Our target is a DUF433 domain-containing protein from Chloroflexota, or possibly a single domain of it, and our binder is a nanobody.

Target sequence: MTIERTTHPYIIRNTAIYAGEPIIEGTRTTVRHVILLFQSGQDPEEIADSQHLSLAQVYDAISYFYDHEEEIRHYISHGE

Starting nanobody: QVQLQESGGGLVAAGGSLRLSCAASGNTSGIIMEGWYRQAPGKERELVASIIHGIGTKYADSVKGRFTISRDNAKNTVYLAMASLKPEDTAVYYCAALTLSDIRRDGRGLKNAPYWGQGTQVTVSS

Predicted starting complex, target first:
């Protein structure tokens, strides 16, 4: 198991969790999942509440998405 | 700094349509989230619709199926197409914008965005 920190304070990779897909530290919630919830019509506050996250964590996932758009869109498209 | 200016409000009969515009100027390249809020006299300001660029849109339940938010990237303008208008849609409509740097700095949401327009009045007569 290898934990890799990213430049985003709440986003890490853990090789034991979803093969290292970017997640919010301390959770099993992926950046991909957060983006899919936005695409389903939820707003940041609804996502924070339903996923038991802070707004800072939710917005850090959005920030990560814009810095790593190709990577996250790949996860969205290939869904595993 | 970002400046927002709403337009397109007015008086319209129930069942009618309007399209609101919110033109952004200034340092607009960092805007990633925009939305429309409305405030009727004596009521709290409420979210009507929002858009997160390249990701998705959200609508208040009271406007789903009647209102559509969209964006023209070339004009830095966000629109609210309003159809099947009802007297209860009467309000001052405000646009708000949030930049990526604002999100990175302090995690604030669109409700507490640093950039707001002055508002445009929509009045729906019965």
């Amino acid at each position: 198991m290898t934990i890799e920190r990213t430049t985003h304070p709440y986003i890490i990779r853990n090789t034991a969790i979803y093969a290292g897909e970017p997640i919010i530290e301390g959770t099993r919630t992926t950046v991909r999942h957060v983006i899919l919830l936005f695409q389903s019509g939820q707003d940041p506050e609804e996502i924070a509440d339903s996923q038991h996250l802070s707004l800072a964590q939710v917005y850090d996932a959005i920030s990560y998405f814009y810095d790593h758009e190709e990577e996250i869109r790949h996860y969205i498209s290939h869904g595993e | 700094q970002v400046q927002l200016q709403e337009s397109g409000g007015g008086l319209v009969a129930a069942g009618g349509s309007l399209r609101l515009s919110c033109a952004a100027s200034g340092n607009t390249s960092g805007i990633i989230m925009e939305g429309w809020y409305r405030q009727a006299p004596g009521k709290e300001r409420e979210l009507v619709a929002s858009i997160i660029h390249g990701i998705g849109t959200k609508y208040a339940d009271s406007v789903k199926g009647r209102f559509t938010i969209s964006r023209d990237n070339a004009k830095n303008t966000v629109y609210l197409a309003m159809a099947s208008l009802k007297p209860e849609d009467t309000a001052v409509y405000y646009c708000a914008a949030l930049t990526l740097s604002d999100i990175r700095r302090d995690g604030r949401g669109l409700k507490n965005a640093p950039y707001w327009g002055q508002g445009t009045q929509v009045t729906v007569s019965s």

The site is mostly helical. The target offers aromatic side chains at F38, Y59, F65 and Y66, and acidic ones at D43, E45, E46 and D67. Numbering runs sequentially along each chain, without an antibody scheme.

Every structure and binding change here is a computational prediction, not an experimental observation. Each step edits the parent, our best design so far. Edits always belong to the nanobody, and the residues they contact to the target.

We begin in CDR1. Owing to I32Y, the predicted complex weakens. The isoleucine rests against Y66, while the tyrosine variant yields no reliable pose. A ring may be too bulky here, and we keep the parent.

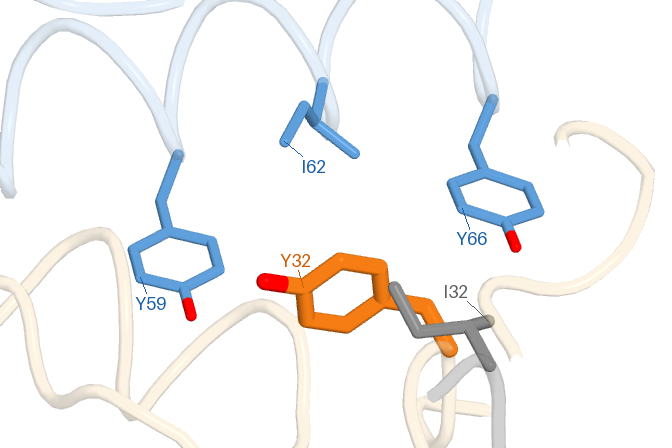
I32Y near target Y59, I62 and Y66, with the old side chain gray, the new one orange and target residues blue. Here and below, any dashes link polar atoms that lie close in one sampled model; the discussion ignores those that don't recur across predictions.

Next come G54R in CDR2 with R104P and G107F in CDR3. Our calculations indicate that they disfavor complex formation. In the parent, the G54 backbone hydrogen-bonds to R73, R104 engages S63 and D67, and G107 grazes L55 and Y59. The variant cannot be placed confidently. Proline cannot supply arginine's polar contacts, but any of these edits could be responsible.

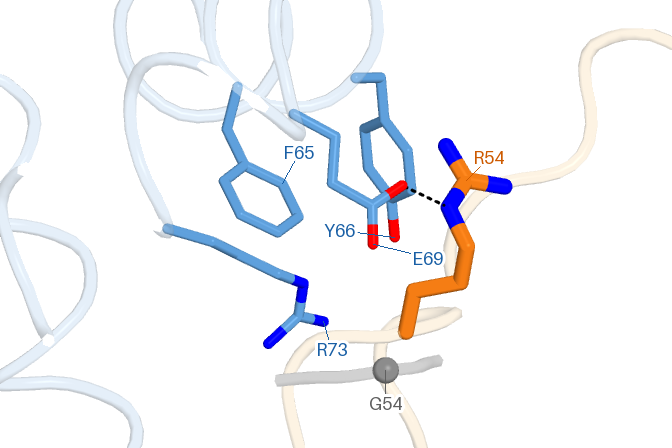
G54R near target F65, Y66, E69 and R73.

For G109P in CDR3, the predicted verdict is improved binding. Glycine only brushes E45 and Y59; proline packs against E45 and L55, and the nanobody's K58 gains a salt bridge to D43. The ring plausibly adds surface while stiffening the loop. This becomes the parent.

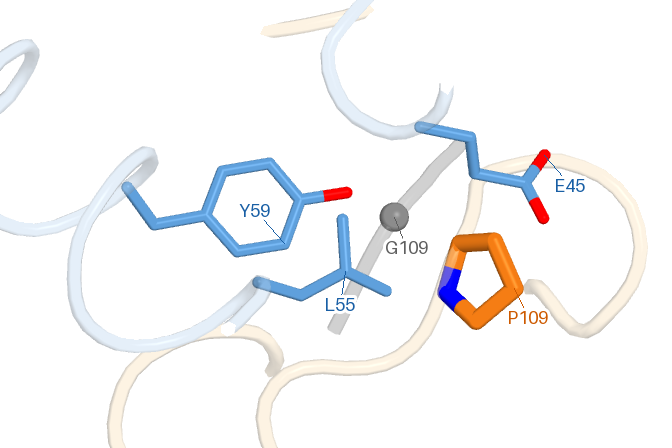
G109P near target E45, L55 and Y59.

With K58N in CDR2 plus I103L and R104F in CDR3, the modelled complex weakens sharply. The parent's K58 pairs with D43 and E46, I103 leans on Y59, and R104 hydrogen-bonds to S63. No dependable pose emerges. Losing two positive charges against an acidic surface may matter, though we cannot apportion blame.

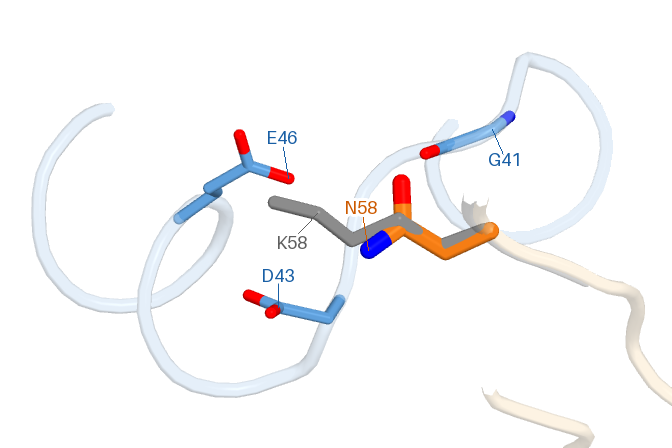
K58N near target G41, D43 and E46, with the variant laid onto the parent's pose.

Now I103L alone: our calculations indicate that it disfavors binding. Both isomers pack against Y59, so the contacts don't explain the loss. Perhaps isoleucine's branching close to the backbone fits better. We retain it.

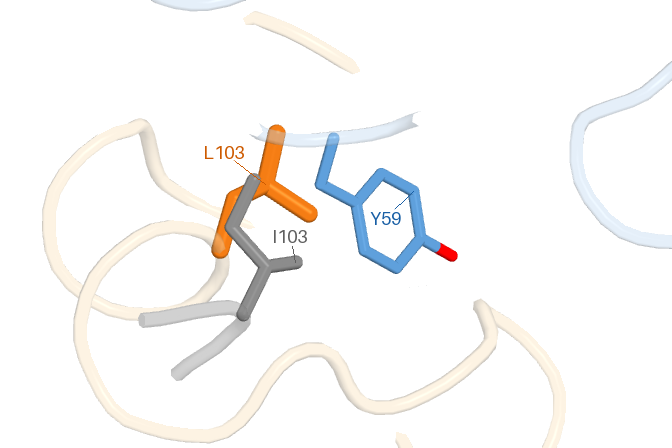
I103L beside target Y59.

The predicted verdict on I52V, in CDR2, is roughly steady binding. The shorter valine keeps F38 and I62 but lets go of P44. This greasy patch seems to tolerate a slightly smaller occupant, and the parent stands.

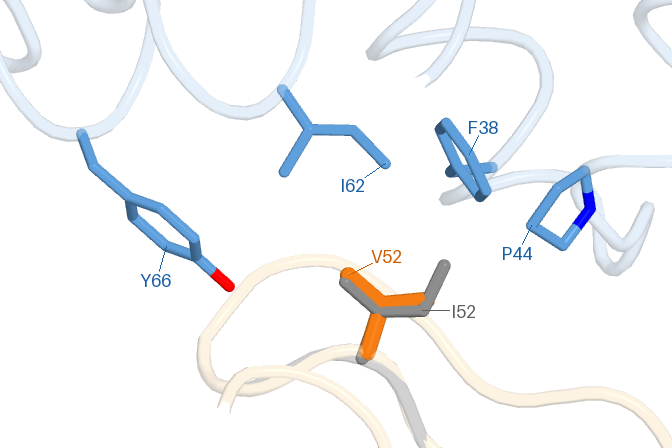
I52V near target F38, P44, I62 and Y66.

Owing to I32V, H53Y and L98S, one in each CDR, the predicted complex becomes much weaker. Beforehand, I32 packs against Y66, the H53 backbone hydrogen-bonds to it, and L98 skims Y59. Afterward we have no trustworthy pose and no way to single out a cause. We drop the set.

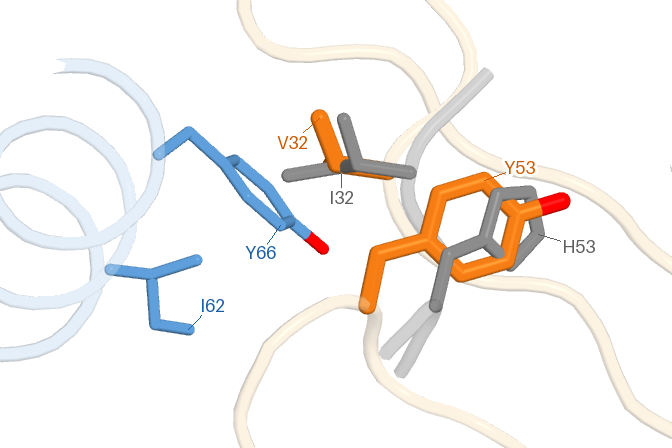
I32V and H53Y near target I62 and Y66, with the variant laid onto the parent's pose.

Our calculations indicate that I103Y strongly disfavors complex formation. Isoleucine's contact with Y59 gives way to an uncertain pose. Since leucine also falls short, this position appears to be particular about shape, and we keep isoleucine.

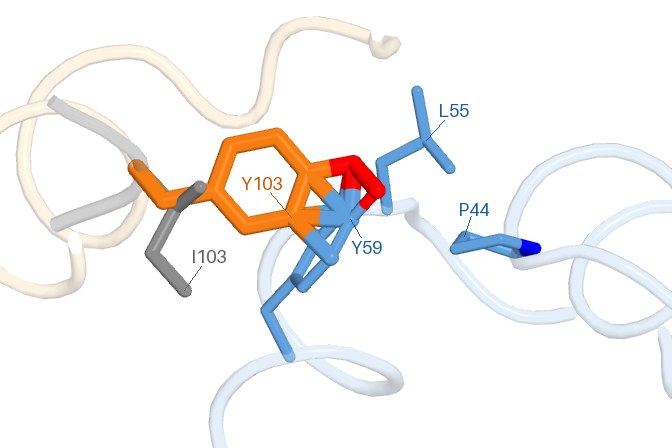
I103Y near target P44, L55 and Y59.

For L98Q in CDR3, predicted binding improves. Leucine and glutamine both make only glancing contact with Y59, so the interface offers no clear explanation. A polar side chain may simply suit this peripheral spot. We carry Q98 forward.

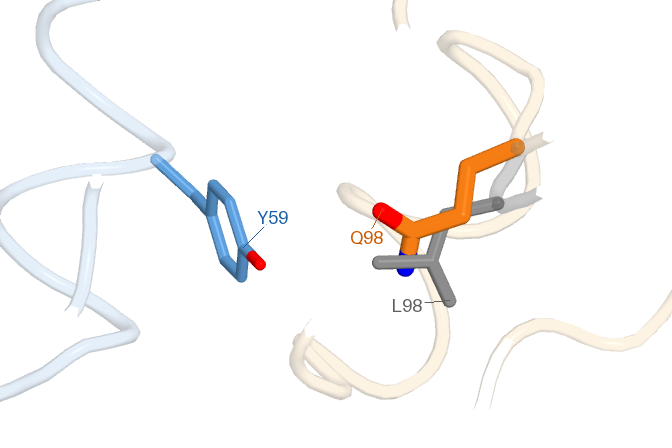
L98Q beside target Y59.

With T28V in CDR1, I103L and P109G, the modelled complex weakens. Position 28 makes no lasting contact either way, and leucine stays on Y59. Glycine trades proline's packing against E45 and L55 for a backbone hydrogen bond to Y59, while the nanobody's R108 loses its own. New hydrogen bonds from the I55 backbone to Q39, and from R104 to the S63 backbone, don't rescue it. This fits our earlier single edits at 103 and 109.

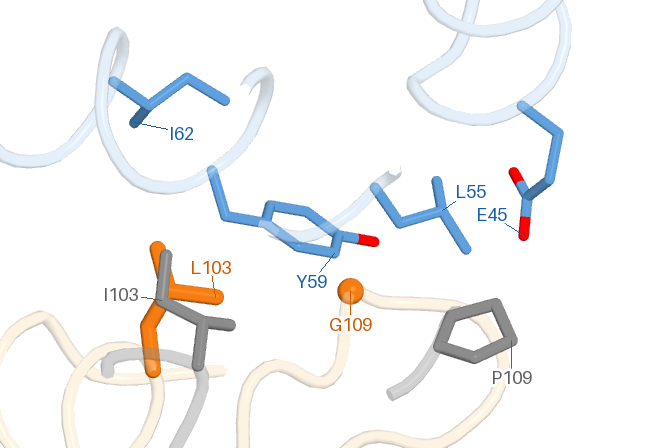
P109G and I103L near target E45, L55, Y59 and I62.

Our calculations indicate that T57V in CDR2, together with I103L and P109S, strongly disfavors binding. Position 57 still just grazes F38 and G41, and leucine still meets Y59. Serine, however, loses proline's packing and merely brushes E45 and Y59. That probably contributes, although the edits aren't separated. The parent stays.

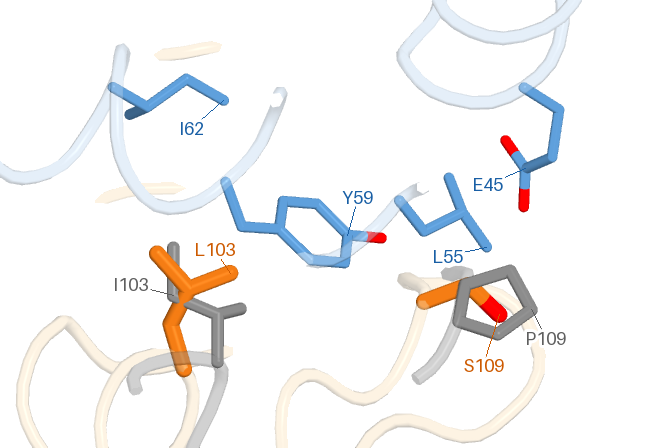
P109S and I103L near target E45, L55, Y59 and I62.

The predicted verdict on K58N by itself is worse binding. Asparagine keeps the packing against G41 and D43, and hydrogen-bonds to E46 and the G41 backbone, but the salt bridges to D43 and E46 disappear. Neutral hydrogen bonds seem a poor replacement for charge here, so lysine remains.

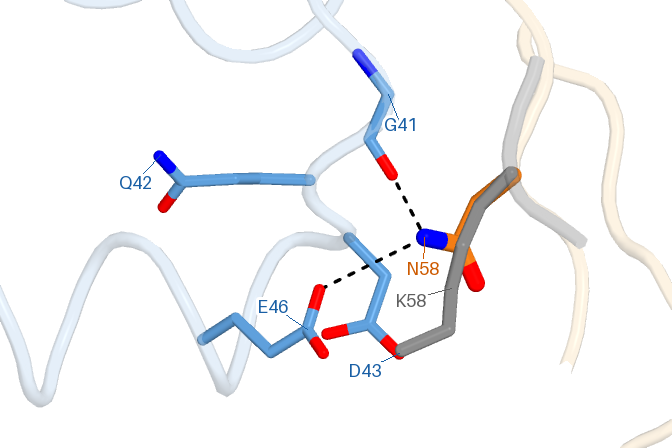
K58N near target G41, Q42, D43 and E46.

Owing to I52D, the predicted complex weakens drastically. Isoleucine lies against F38 and P44; with aspartate, the model cannot settle on a pose. Valine is tolerated, so the likely trouble is burying a charge in a nonpolar patch. We discard it.

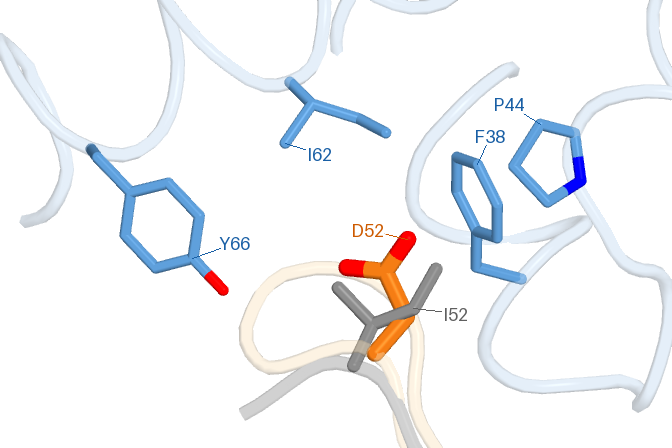
I52D near target F38, P44, I62 and Y66, with the variant laid onto the parent's pose.

Our calculations indicate that R108Y, in CDR3, is about neutral. Both residues hydrogen-bond to Y59 through their backbone, which may explain why the side chain matters so little. We stay with arginine.

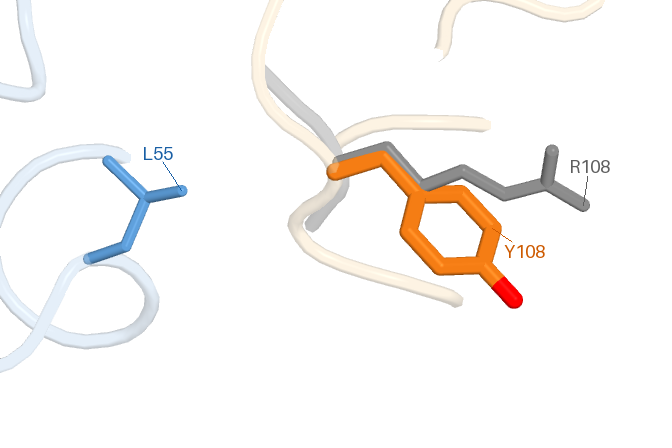
R108Y near target L55.

For G107Q, the predicted verdict is better binding. Where glycine hardly reaches L55 and Y59, glutamine packs against A56 and Y59. It seems to fill space left empty along the helix, and this design becomes the parent.

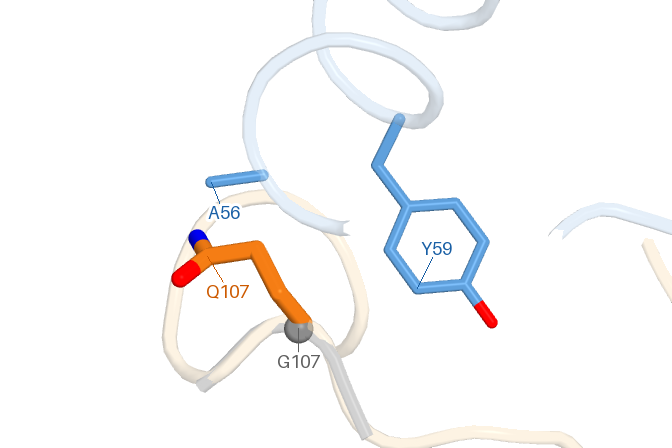
G107Q near target A56 and Y59.

With I32V and M33E in CDR1 and K111R in CDR3, the modelled complex strengthens. Valine keeps the contact with Y66, and arginine preserves lysine's salt bridge to E45. Glutamate gives up methionine's contact with P44, but still packs against Y59 and now hydrogen-bonds to it. Elsewhere in the nanobody, I52 picks up I62, and K58 loses its bridge to D43. The new hydrogen bond is an appealing explanation, but no edit is isolated. All three go forward.

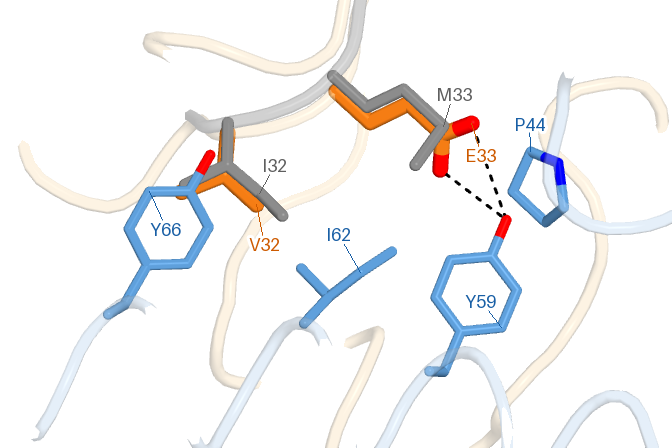
M33E and I32V near target P44, Y59, I62 and Y66.

Our calculations indicate that R104T disfavors complex formation. Arginine hydrogen-bonds to S63 and forms a salt bridge with D67, whereas threonine makes no consistent contact. It presumably lacks both the reach and the charge, so we keep arginine.

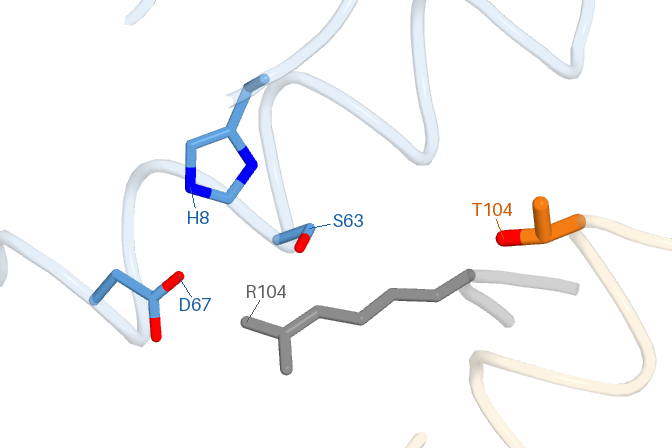
R104T near target H8, S63 and D67.

For I55F in CDR2, predicted binding is far worse. Isoleucine nestles among I35, F38, F65 and Y66. Phenylalanine keeps them all, adding I62 and a backbone hydrogen bond to Q39, while the nanobody's K58 stops packing against E46. More contacts need not mean a better fit: the ring may crowd the pocket and shift the loop. The parent holds.

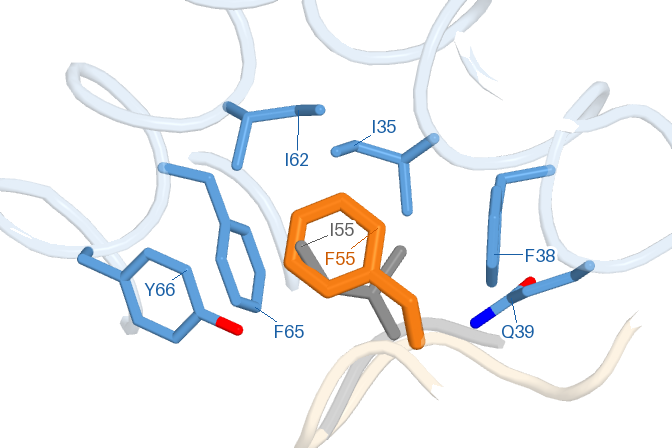
I55F among target I35, F38, Q39, I62, F65 and Y66.

Owing to K58Y, the predicted complex weakens severely. Lysine lies along G41, D43 and E46 and pairs with E46; tyrosine leaves us without a credible pose. As with asparagine, the lost charge is a likely cause, perhaps compounded here by bulk.

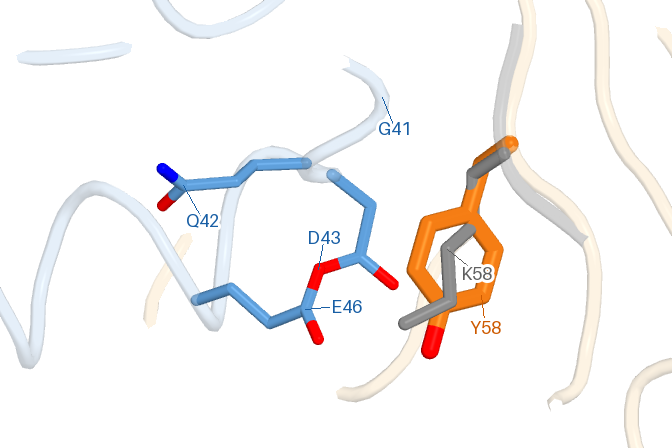
K58Y near target G41, Q42, D43 and E46, with the variant laid onto the parent's pose.

Our best design therefore carries I32V, M33E, L98Q, G107Q, G109P and K111R. It is predicted to bind far better than the starting nanobody, with a confidently modelled interface.

Final sequence: QVQLQESGGGLVAAGGSLRLSCAASGNTSGIVEEGWYRQAPGKERELVASIIHGIGTKYADSVKGRFTISRDNAKNTVYLAMASLKPEDTAVYYCAAQTLSDIRRDQRPLRNAPYWGQGTQVTVSS

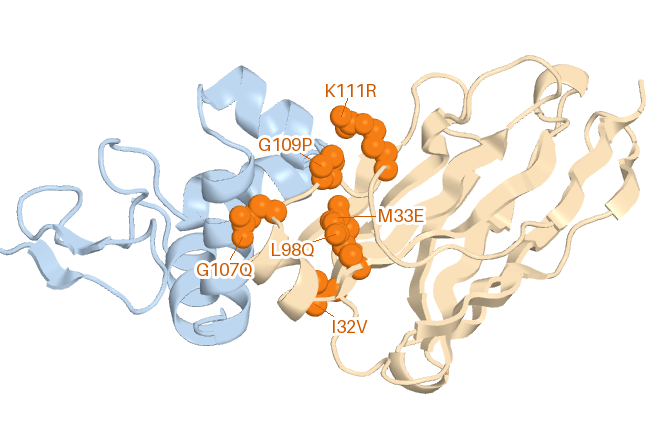
The whole final complex, with the target pale blue, the nanobody pale orange and side chains that differ from the start as orange spheres.

So what does this target want? Around its F38 and Y66, the predictions favor modest aliphatic side chains: isoleucine or valine at nanobody positions 32 and 52, and isoleucine at 55. L100 also packs against Y66, and the backbones of H53 and G54 hydrogen-bond to Y66 and R73.

Around the target's Y59, they favor isoleucine at 103, glutamine at 98 and 107, and proline at 109 against nearby E45 and L55. E33 hydrogen-bonds to Y59, though its benefit is only seen within a group of edits. Position 108 contributes its backbone and accepts arginine or tyrosine.

Opposite the target's acids, the predictions favor long, positive side chains: K58 for E46 and R104 for D67, with R111 pairing with E45. They argue against removing the charge at 58 or 104, placing aspartate at 52, giving up proline at 109, swapping in leucine at 103, or putting aromatic rings at 32, 55, 58 or 103.